# Mutating a minibinder against Psb28

The target is the photosystem II reaction center Psb28 protein from Gloeobacterales.

Target sequence: MAVAQFLEGINEEITDIRVMASKYDTSRKTALIYIAAPKADLNQVMSFRMRDEEGEITVRDIRSKHLNGKFIGLEISHEMGSDAAWNRFYRFMERMGYA

Starting minibinder sequence: HIRVYEGVVAGYSVEVENKNGRKIDEEFYIYEDEDGDLKVLVPIVLYEFDVDEDERDFRRHVREVLRDVGQDDEDEVDDIVEVLRELIRRYRRR

Co-folded model of the target and the binder:
């Protein structure tokens, strides 16, 4: 079972995933994960956990996004410095049904 | 539904204050597409703009896209256009 959570026991629904791949080092990628309607209490958000049968990926780079001063969601920035990290992330997303 | 943007050459995280005192805190990326053209990507609002588009077409494009998400305040449209232009200028000066 693959889950994505800000807080233990609260499953989040990912709205969009964009991956920025460096022109200069194609093994370096940053995934921008957008959650438009976070279920967790925003005051309690510290990290984002992506967990499946292979283990857990924890990301702490989480930003609130605003359009015209209005909160529109959370963005998680997951940096991956190797093909192995990318392949691991991609398998997680496949298990979640996003890929 | 993962979209991968190959050819990313720059990324910016900026806070820019407009003429009305409104602060814009956004991430922008510049990437080369398959034809070698430079594009600006604003991930959270999911828009892509051609860096080399002339200013009239660029402004019109931004306005049209923002109207699709319910932004009808021309001052807010102009603020976003100004931020994107400044980021393109900063990239070109490097």
């Amino acid at each position: 079972m693959a889950v994505a959570q800000f807080l233990e026991g609260i499953n989040e629904e990912i709205t969009d995933i964009r991956v920025m791949a460096s022109k200069y080092d194609t093994s370096r990628k940053t995934a921008l994960i957008y959650i438009a309607a976070p279920k967790a209490d925003l005051n309690q958000v510290m990290s984002f956990r992506m967990r499946d049968e292979e283990g857990e990926i924890t990301v702490r780079d989480i930003r609130s996004k605003h359009l015209n001063g209005k909160f529109i969601g959370l963005e998680i920035s997951h940096e991956m410095g190797s093909d192995a990290a990318w392949n691991r992330f991609y398998r997680f997303m496949e298990r979640m049904g996003y890929a | 539904h993962i979209r991968v943007y190959e050819g990313v050459v720059a990324g910016y995280s900026v806070e820019v204050e407009n003429k009305n005192g409104r602060k814009i805190d956004e991430e922008f990326y510049i990437y080369e597409d398959e034809d070698g053209d430079l594009k600006v990507l604003v991930p959270i609002v999911l828009y892509e703009f051609d860096v080399d588009e002339d200013e009239r077409d660029f402004r019109r494009h931004v306005r049209e896209v923002l109207r699709d998400v319910g932004q009808d305040d021309e001052d807010e449209v102009d603020d976003i256009v100004e931020v994107l232009r400044e980021l393109i200028r900063r990239y070109r000066r490097r």

Nothing here was measured in an assay: all structures and effects on binding are a model's predictions.

## 1. V4M

The binder mutation V4M ranks about level with the starting design, which remains the baseline, meaning the best design so far. In the binder's first strand, V4 rests against target V19 and W86, and methionine keeps both partners. Elsewhere, contacts form with target H66 and K65, while binder Q71 and E76 let go of target N68. Either hydrophobic side chain appears to suit this position.

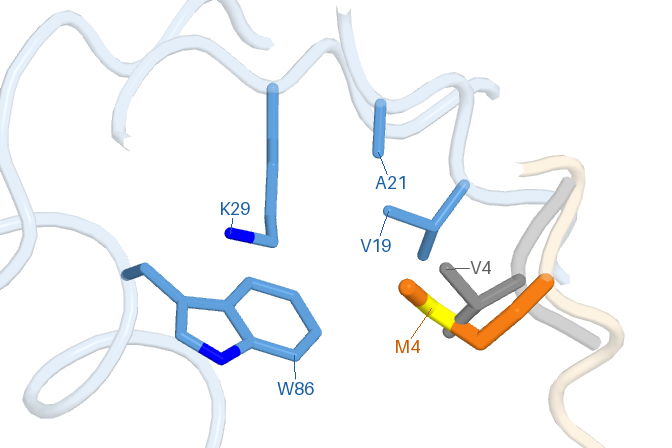
Binder mutation V4M, with the old side chain in gray, the new one in orange, and target V19, A21, K29 and W86 in blue. In every panel, a dashed line is a polar contact in that particular model; the discussion ignores those that don't recur across predictions.

## 2. G7E

G7E is computed to be unfavorable and is not kept. Binder G7 lies in the loop after the first strand, where its backbone hydrogen bonds to that of target A21. With glutamate there, the model cannot place the binder reliably, so there are no new contacts to compare. A plausible inference is that the loop needs glycine's small size or its unusual freedom of backbone angles.

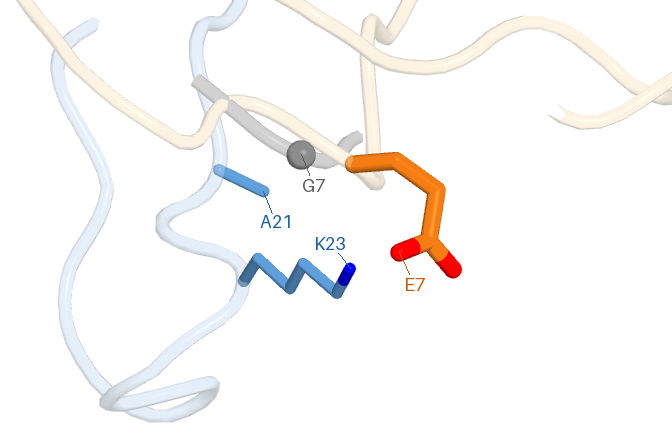
Binder mutation G7E beside target A21 and K23.

## 3. I2M

Predicted affinity is essentially unchanged by I2M, and the baseline stands. Near the binder's N terminus, I2 sits against target I17, Y90, M93 and A99. Methionine trades target A99 for V19 and adds a backbone hydrogen bond to target Y98, with small packing shifts elsewhere. This largely nonpolar patch seems to accept a flexible hydrophobic side chain as readily as a branched one.

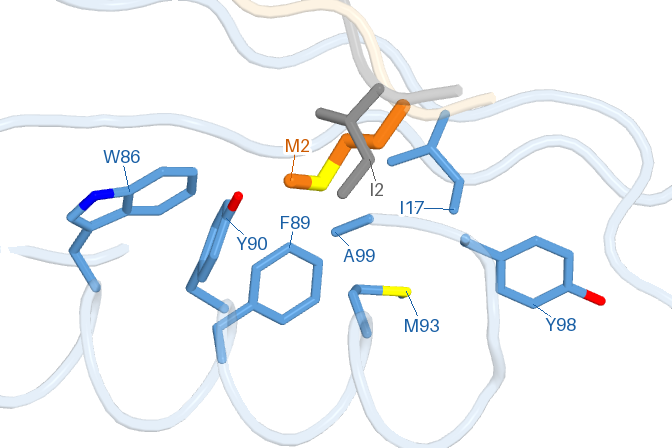
Binder mutation I2M among target residues including I17, Y90, M93, Y98 and A99.

## 4. E27D

The E27D variant is neither superior nor inferior by the score, so glutamate stays. From the binder's third strand, E27 lies along target R63 and forms a salt bridge with it, close to the like charge of target E75. The shorter aspartate loses the packing but retains both the salt bridge and the acidic neighbor. Side-chain length apparently matters little here while the charge is preserved.

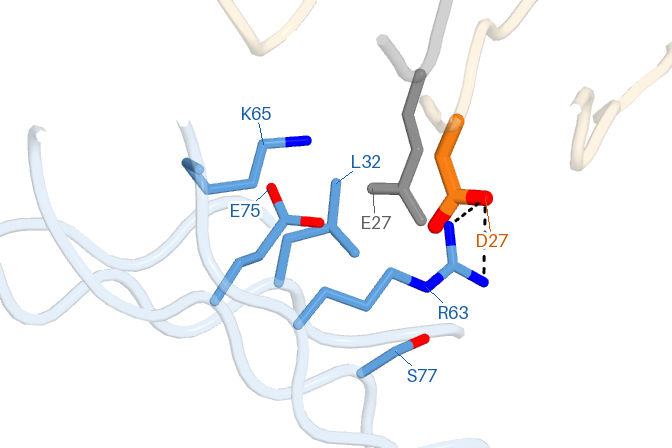
Binder mutation E27D with target L32, R63, K65, E75 and S77.

## 5. I44S

I44S ranks better and becomes the baseline. Binder loop residue I44 leans on target Y34, K65 and I72, whereas serine only grazes the latter two. Binder D68 gains a backbone hydrogen bond to target N68, while binder Q71 and E76 lose their contacts with that residue and binder E26 loses its salt bridge to target K65.

With so much contact lost, the result has no obvious explanation. A small polar residue may let the loop and its surroundings settle more comfortably against the target.

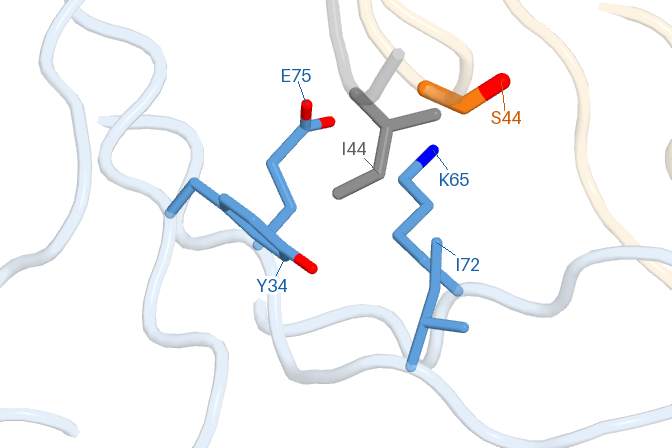
Binder mutation I44S near target Y34, K65, I72 and E75.

## 6. H1G

On the baseline that now carries S44, H1G is computed to be neutral and is set aside. The binder's first residue makes only glancing contact with target I17 and Y98, whether it is histidine or glycine. The backbone bond from binder G7 to target A21 and the contact of binder Y29 with target L32 disappear without evident cost. The terminal histidine side chain probably contributes little.

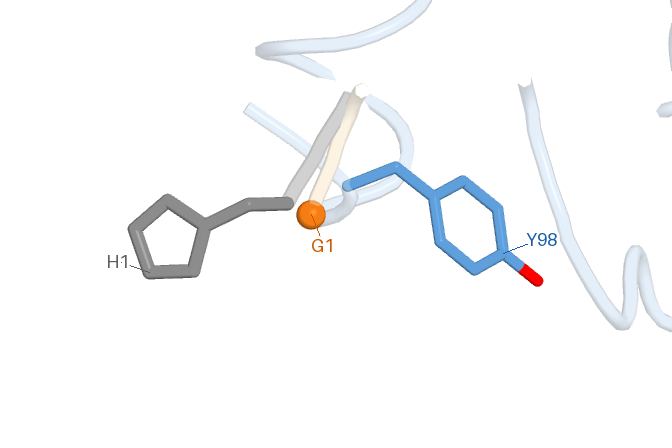
Binder mutation H1G next to target Y98.

## 7. Y5I

Y5I leaves the ranking about where it was, and tyrosine is retained. In the binder's first strand, Y5 hydrogen bonds to target R18, lies against R18 and M20, and pairs its backbone with target V19 and A21. Isoleucine gives up R18 but preserves the M20 contact and the backbone bonds. Since isoleucine is well suited to strands, the result suggests that pairing and some nonpolar contact suffice here.

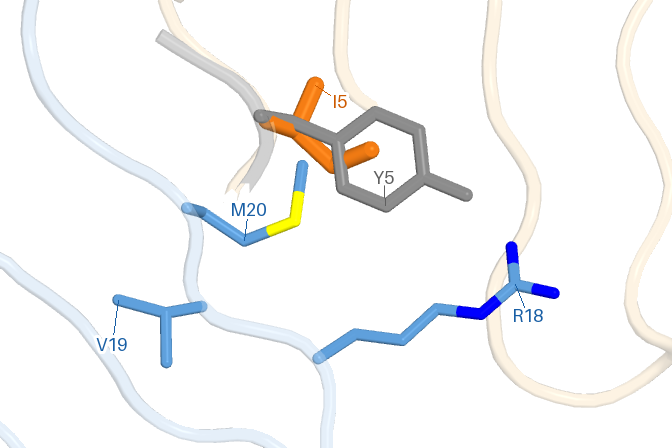
Binder mutation Y5I alongside target R18, V19 and M20.

## 8. E26L

Predicted affinity is higher with E26L, which joins S44 in the baseline. Position 26 is in the binder's third strand, and at this stage neither glutamate nor leucine touches the target consistently. The new contact lies elsewhere, between binder L46 and target K65. The effect is therefore likely to be indirect: leucine may support the strand better, or removing the charge may help, but the contacts do not settle the matter.

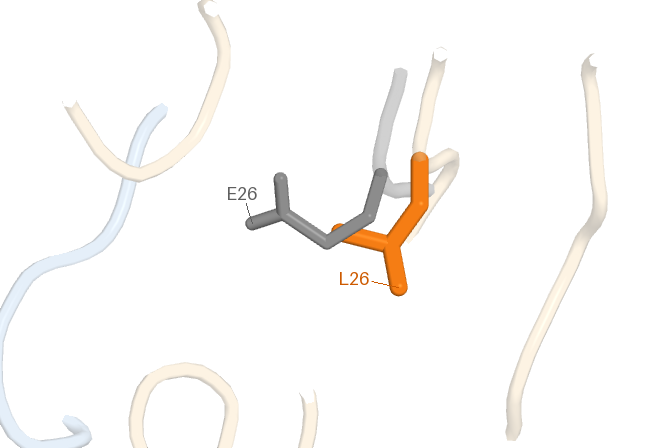
Binder mutation E26L, with no target residue close enough to be drawn.

## 9. R3K and Y91R

Together, R3K and Y91R roughly tie with the baseline, and neither is carried forward. Binder position 3 bonds to target I17 and V19 through its backbone, which lysine does just as arginine did. In the binder's second helix, Y91 hydrogen bonds to target K23 and rests against target Y24, while arginine merely brushes Y24. Both substitutions look tolerable, although opposing effects could be canceling.

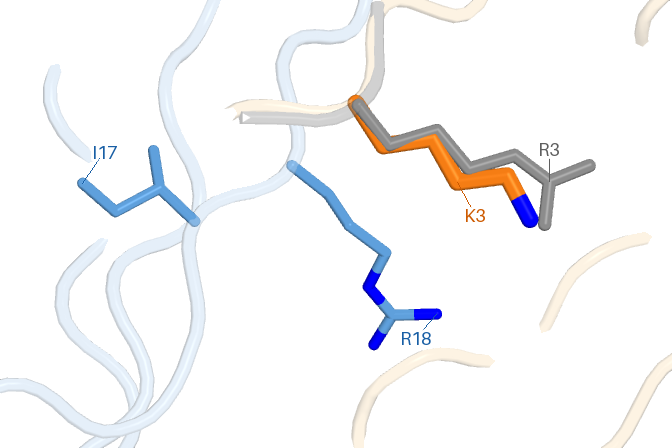
Binder mutation R3K with target I17 and R18.

## 10. E6S and G7F

The variant combining E6S and G7F ranks far worse and is dropped. In the baseline, binder loop residues E6 and G7 lightly touch the target stretch from A21 to K23. After mutation, no dependable bound arrangement is predicted.

The two mutations cannot be separated here, but G7E was also unfavorable, which casts suspicion on the loss of glycine. A bulky ring could distort the loop that links the binder's two target-pairing strands.

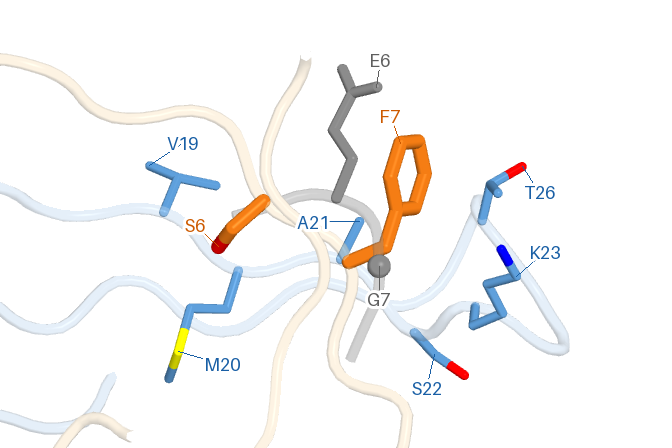
Binder mutations E6S and G7F near target V19, M20, A21, S22, K23 and T26.

## 11. I2K

I2K is computed to be strongly unfavorable, so isoleucine stays. In this baseline, binder I2 nestles against target I17, M93 and A99. Lysine still reaches I17 and M93 but loses A99, and binder H1 gains a backbone hydrogen bond to target I17.

The contacts change modestly, but the chemistry changes a great deal. Lysine brings a charge into a nonpolar patch, probably at the cost of shedding water without finding an acidic partner. That reading also fits the tolerance of methionine, which is similarly long but uncharged.

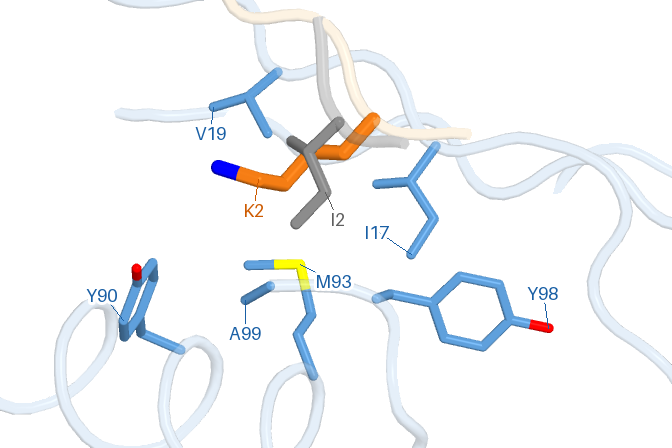
Binder mutation I2K among target I17, V19, Y90, M93, Y98 and A99.

## 12. L46D

L46D is superior by the score and enters the baseline. From the binder's fifth strand, L46 lies against target K65. Aspartate replaces that packing with salt bridges to both target R18 and K65. Leucine can engage only the hydrocarbon portion of a basic side chain, whereas a carboxylate complements its charged tip, and this likely accounts for the gain.

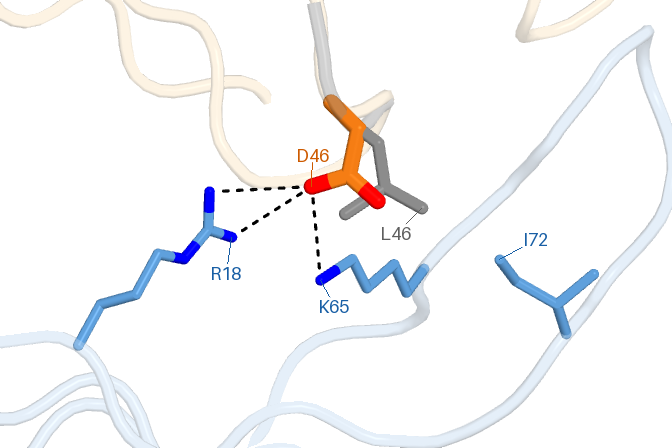
Binder mutation L46D with target R18, K65 and I72.

## 13. P43A

P43A makes no appreciable difference to predicted affinity, and the baseline keeps proline. Binder loop residue P43 touches target L32 and hydrogen bonds through its backbone to target R18. Alanine loses the L32 contact while preserving the bond. Neither the ring's packing nor its rigidity appears essential.

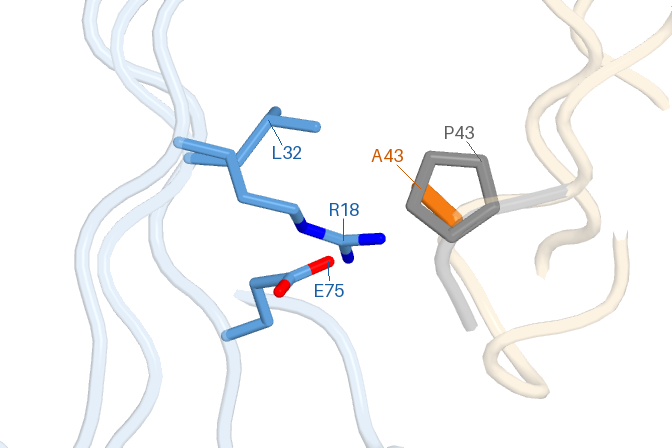
Binder mutation P43A near target R18, L32 and E75.

## 14. V4M and G11K

With V4M and G11K together, the design ranks better, and both mutations pass into the baseline. Binder M4 contacts target V19, as valine did. In the binder's second strand, G11 has no lasting contact with the target, but lysine reaches target E79 and forms a salt bridge.

Because V4M alone was neutral in variant 1, the new charge pair is the likelier source of the gain. That comparison used an earlier baseline, however, and G11K is not tested alone.

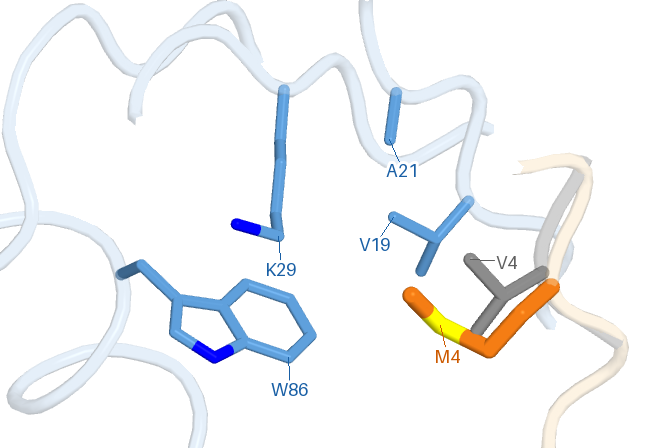
Binder mutation V4M with target V19, A21, K29 and W86.

## 15. D46E

By the score, D46E is on a par with the baseline, which retains aspartate. Glutamate maintains the salt bridges to target R18 and K65 and adds packing against K65, but it also approaches the like charge of target E75. Meanwhile, binder E27 comes near target E79, and binder P43 loses its backbone bond to target R18. These gains and losses may offset each other, leaving either acid suitable.

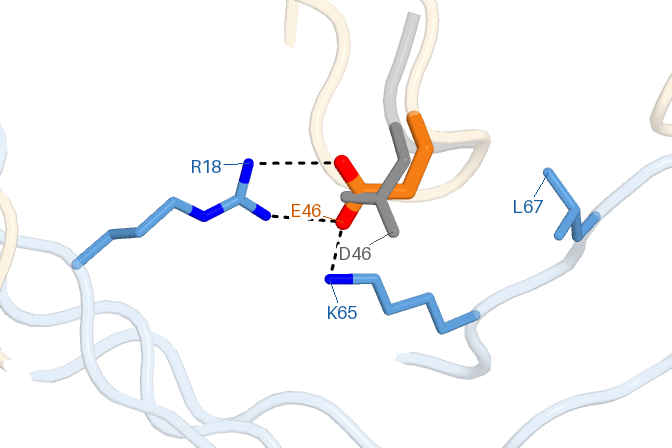
Binder mutation D46E beside target R18, K65 and L67.

## 16. I2N and K11I

Combining I2N with K11I gives a lower predicted affinity, and neither is adopted. At binder position 2, asparagine exchanges nonpolar contact with target I17 and M93 for a hydrogen bond to the backbone of target Y98. At position 11, isoleucine loses the salt bridge to target E79 and finds no stable replacement. Binder M4 gains contact with target W86, evidently without making up the difference. Either mutation could be responsible, and both possibilities agree with earlier variants.

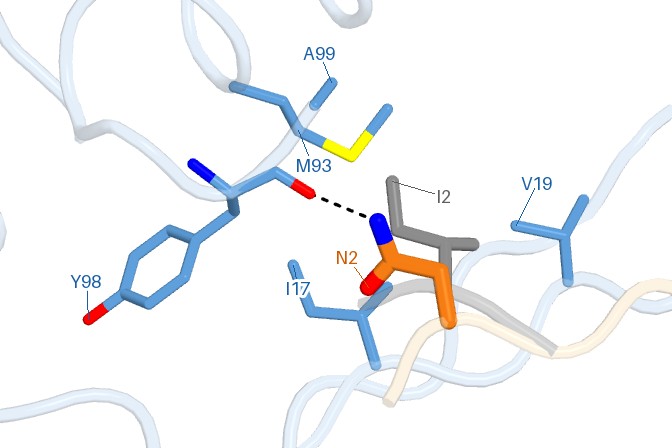
Binder mutation I2N among target I17, V19, M93, Y98 and A99.

## 17. V77I

V77I ranks much the same as the baseline and is not retained. Position 77 belongs to the binder's second helix, where neither valine nor isoleucine makes persistent contact with the target. An extra methylene group at this position appears to be accommodated with little consequence.

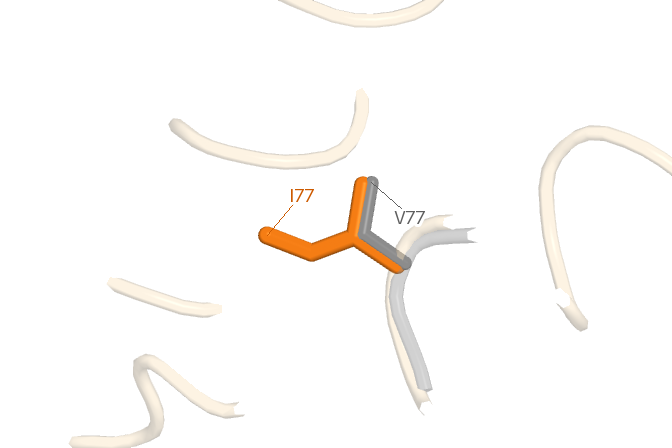
Binder mutation V77I, with no target residue near enough to appear.

## The final design and what the target favors

The best design overall is variant 14, which carries V4M, G11K, E26L, I44S and L46D. It ranks far better than the starting design, and its interface is predicted with confidence.

Final sequence: HIRMYEGVVAKYSVEVENKNGRKIDLEFYIYEDEDGDLKVLVPSVDYEFDVDEDERDFRRHVREVLRDVGQDDEDEVDDIVEVLRELIRRYRRR

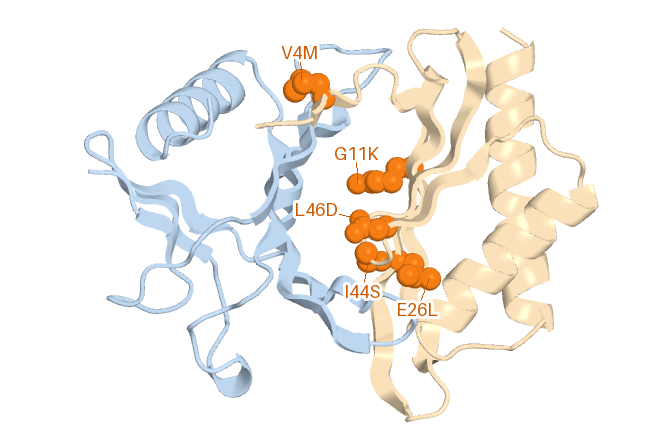
The whole final complex, with the target in pale blue, the binder in pale orange, and side chains that differ from the start as orange spheres.

The predictions favor a binder that pairs its backbone with the target stretch from I17 to K23, as binder R3, Y5 and V8 do. Side chains have some latitude here, since variants with lysine at position 3 or isoleucine at position 5 keep the pairing. Nonpolar contacts surround these bonds. Binder position 2 suits isoleucine or methionine against target I17 and M93, position 4 suits valine or methionine against target V19, and binder Y5, V8, Y29 and L41 gather around target M20.

Beyond this core, the model favors complementary charges: an acid at binder position 46 for target R18 and K65, and probably lysine at position 11 for target E79. Either acid at position 27 maintains the salt bridge to target R63. Serine is preferred to isoleucine at binder position 44, whose backbone bonds to target H66 in the final complex, and leucine is preferred to glutamate at position 26, though the reasons for both remain uncertain.

The predictions argue most clearly against lysine at binder position 2 and against replacing glycine at position 7. They also suggest, less firmly, avoiding other polar residues at position 2 and keeping the positive charge that faces target E79.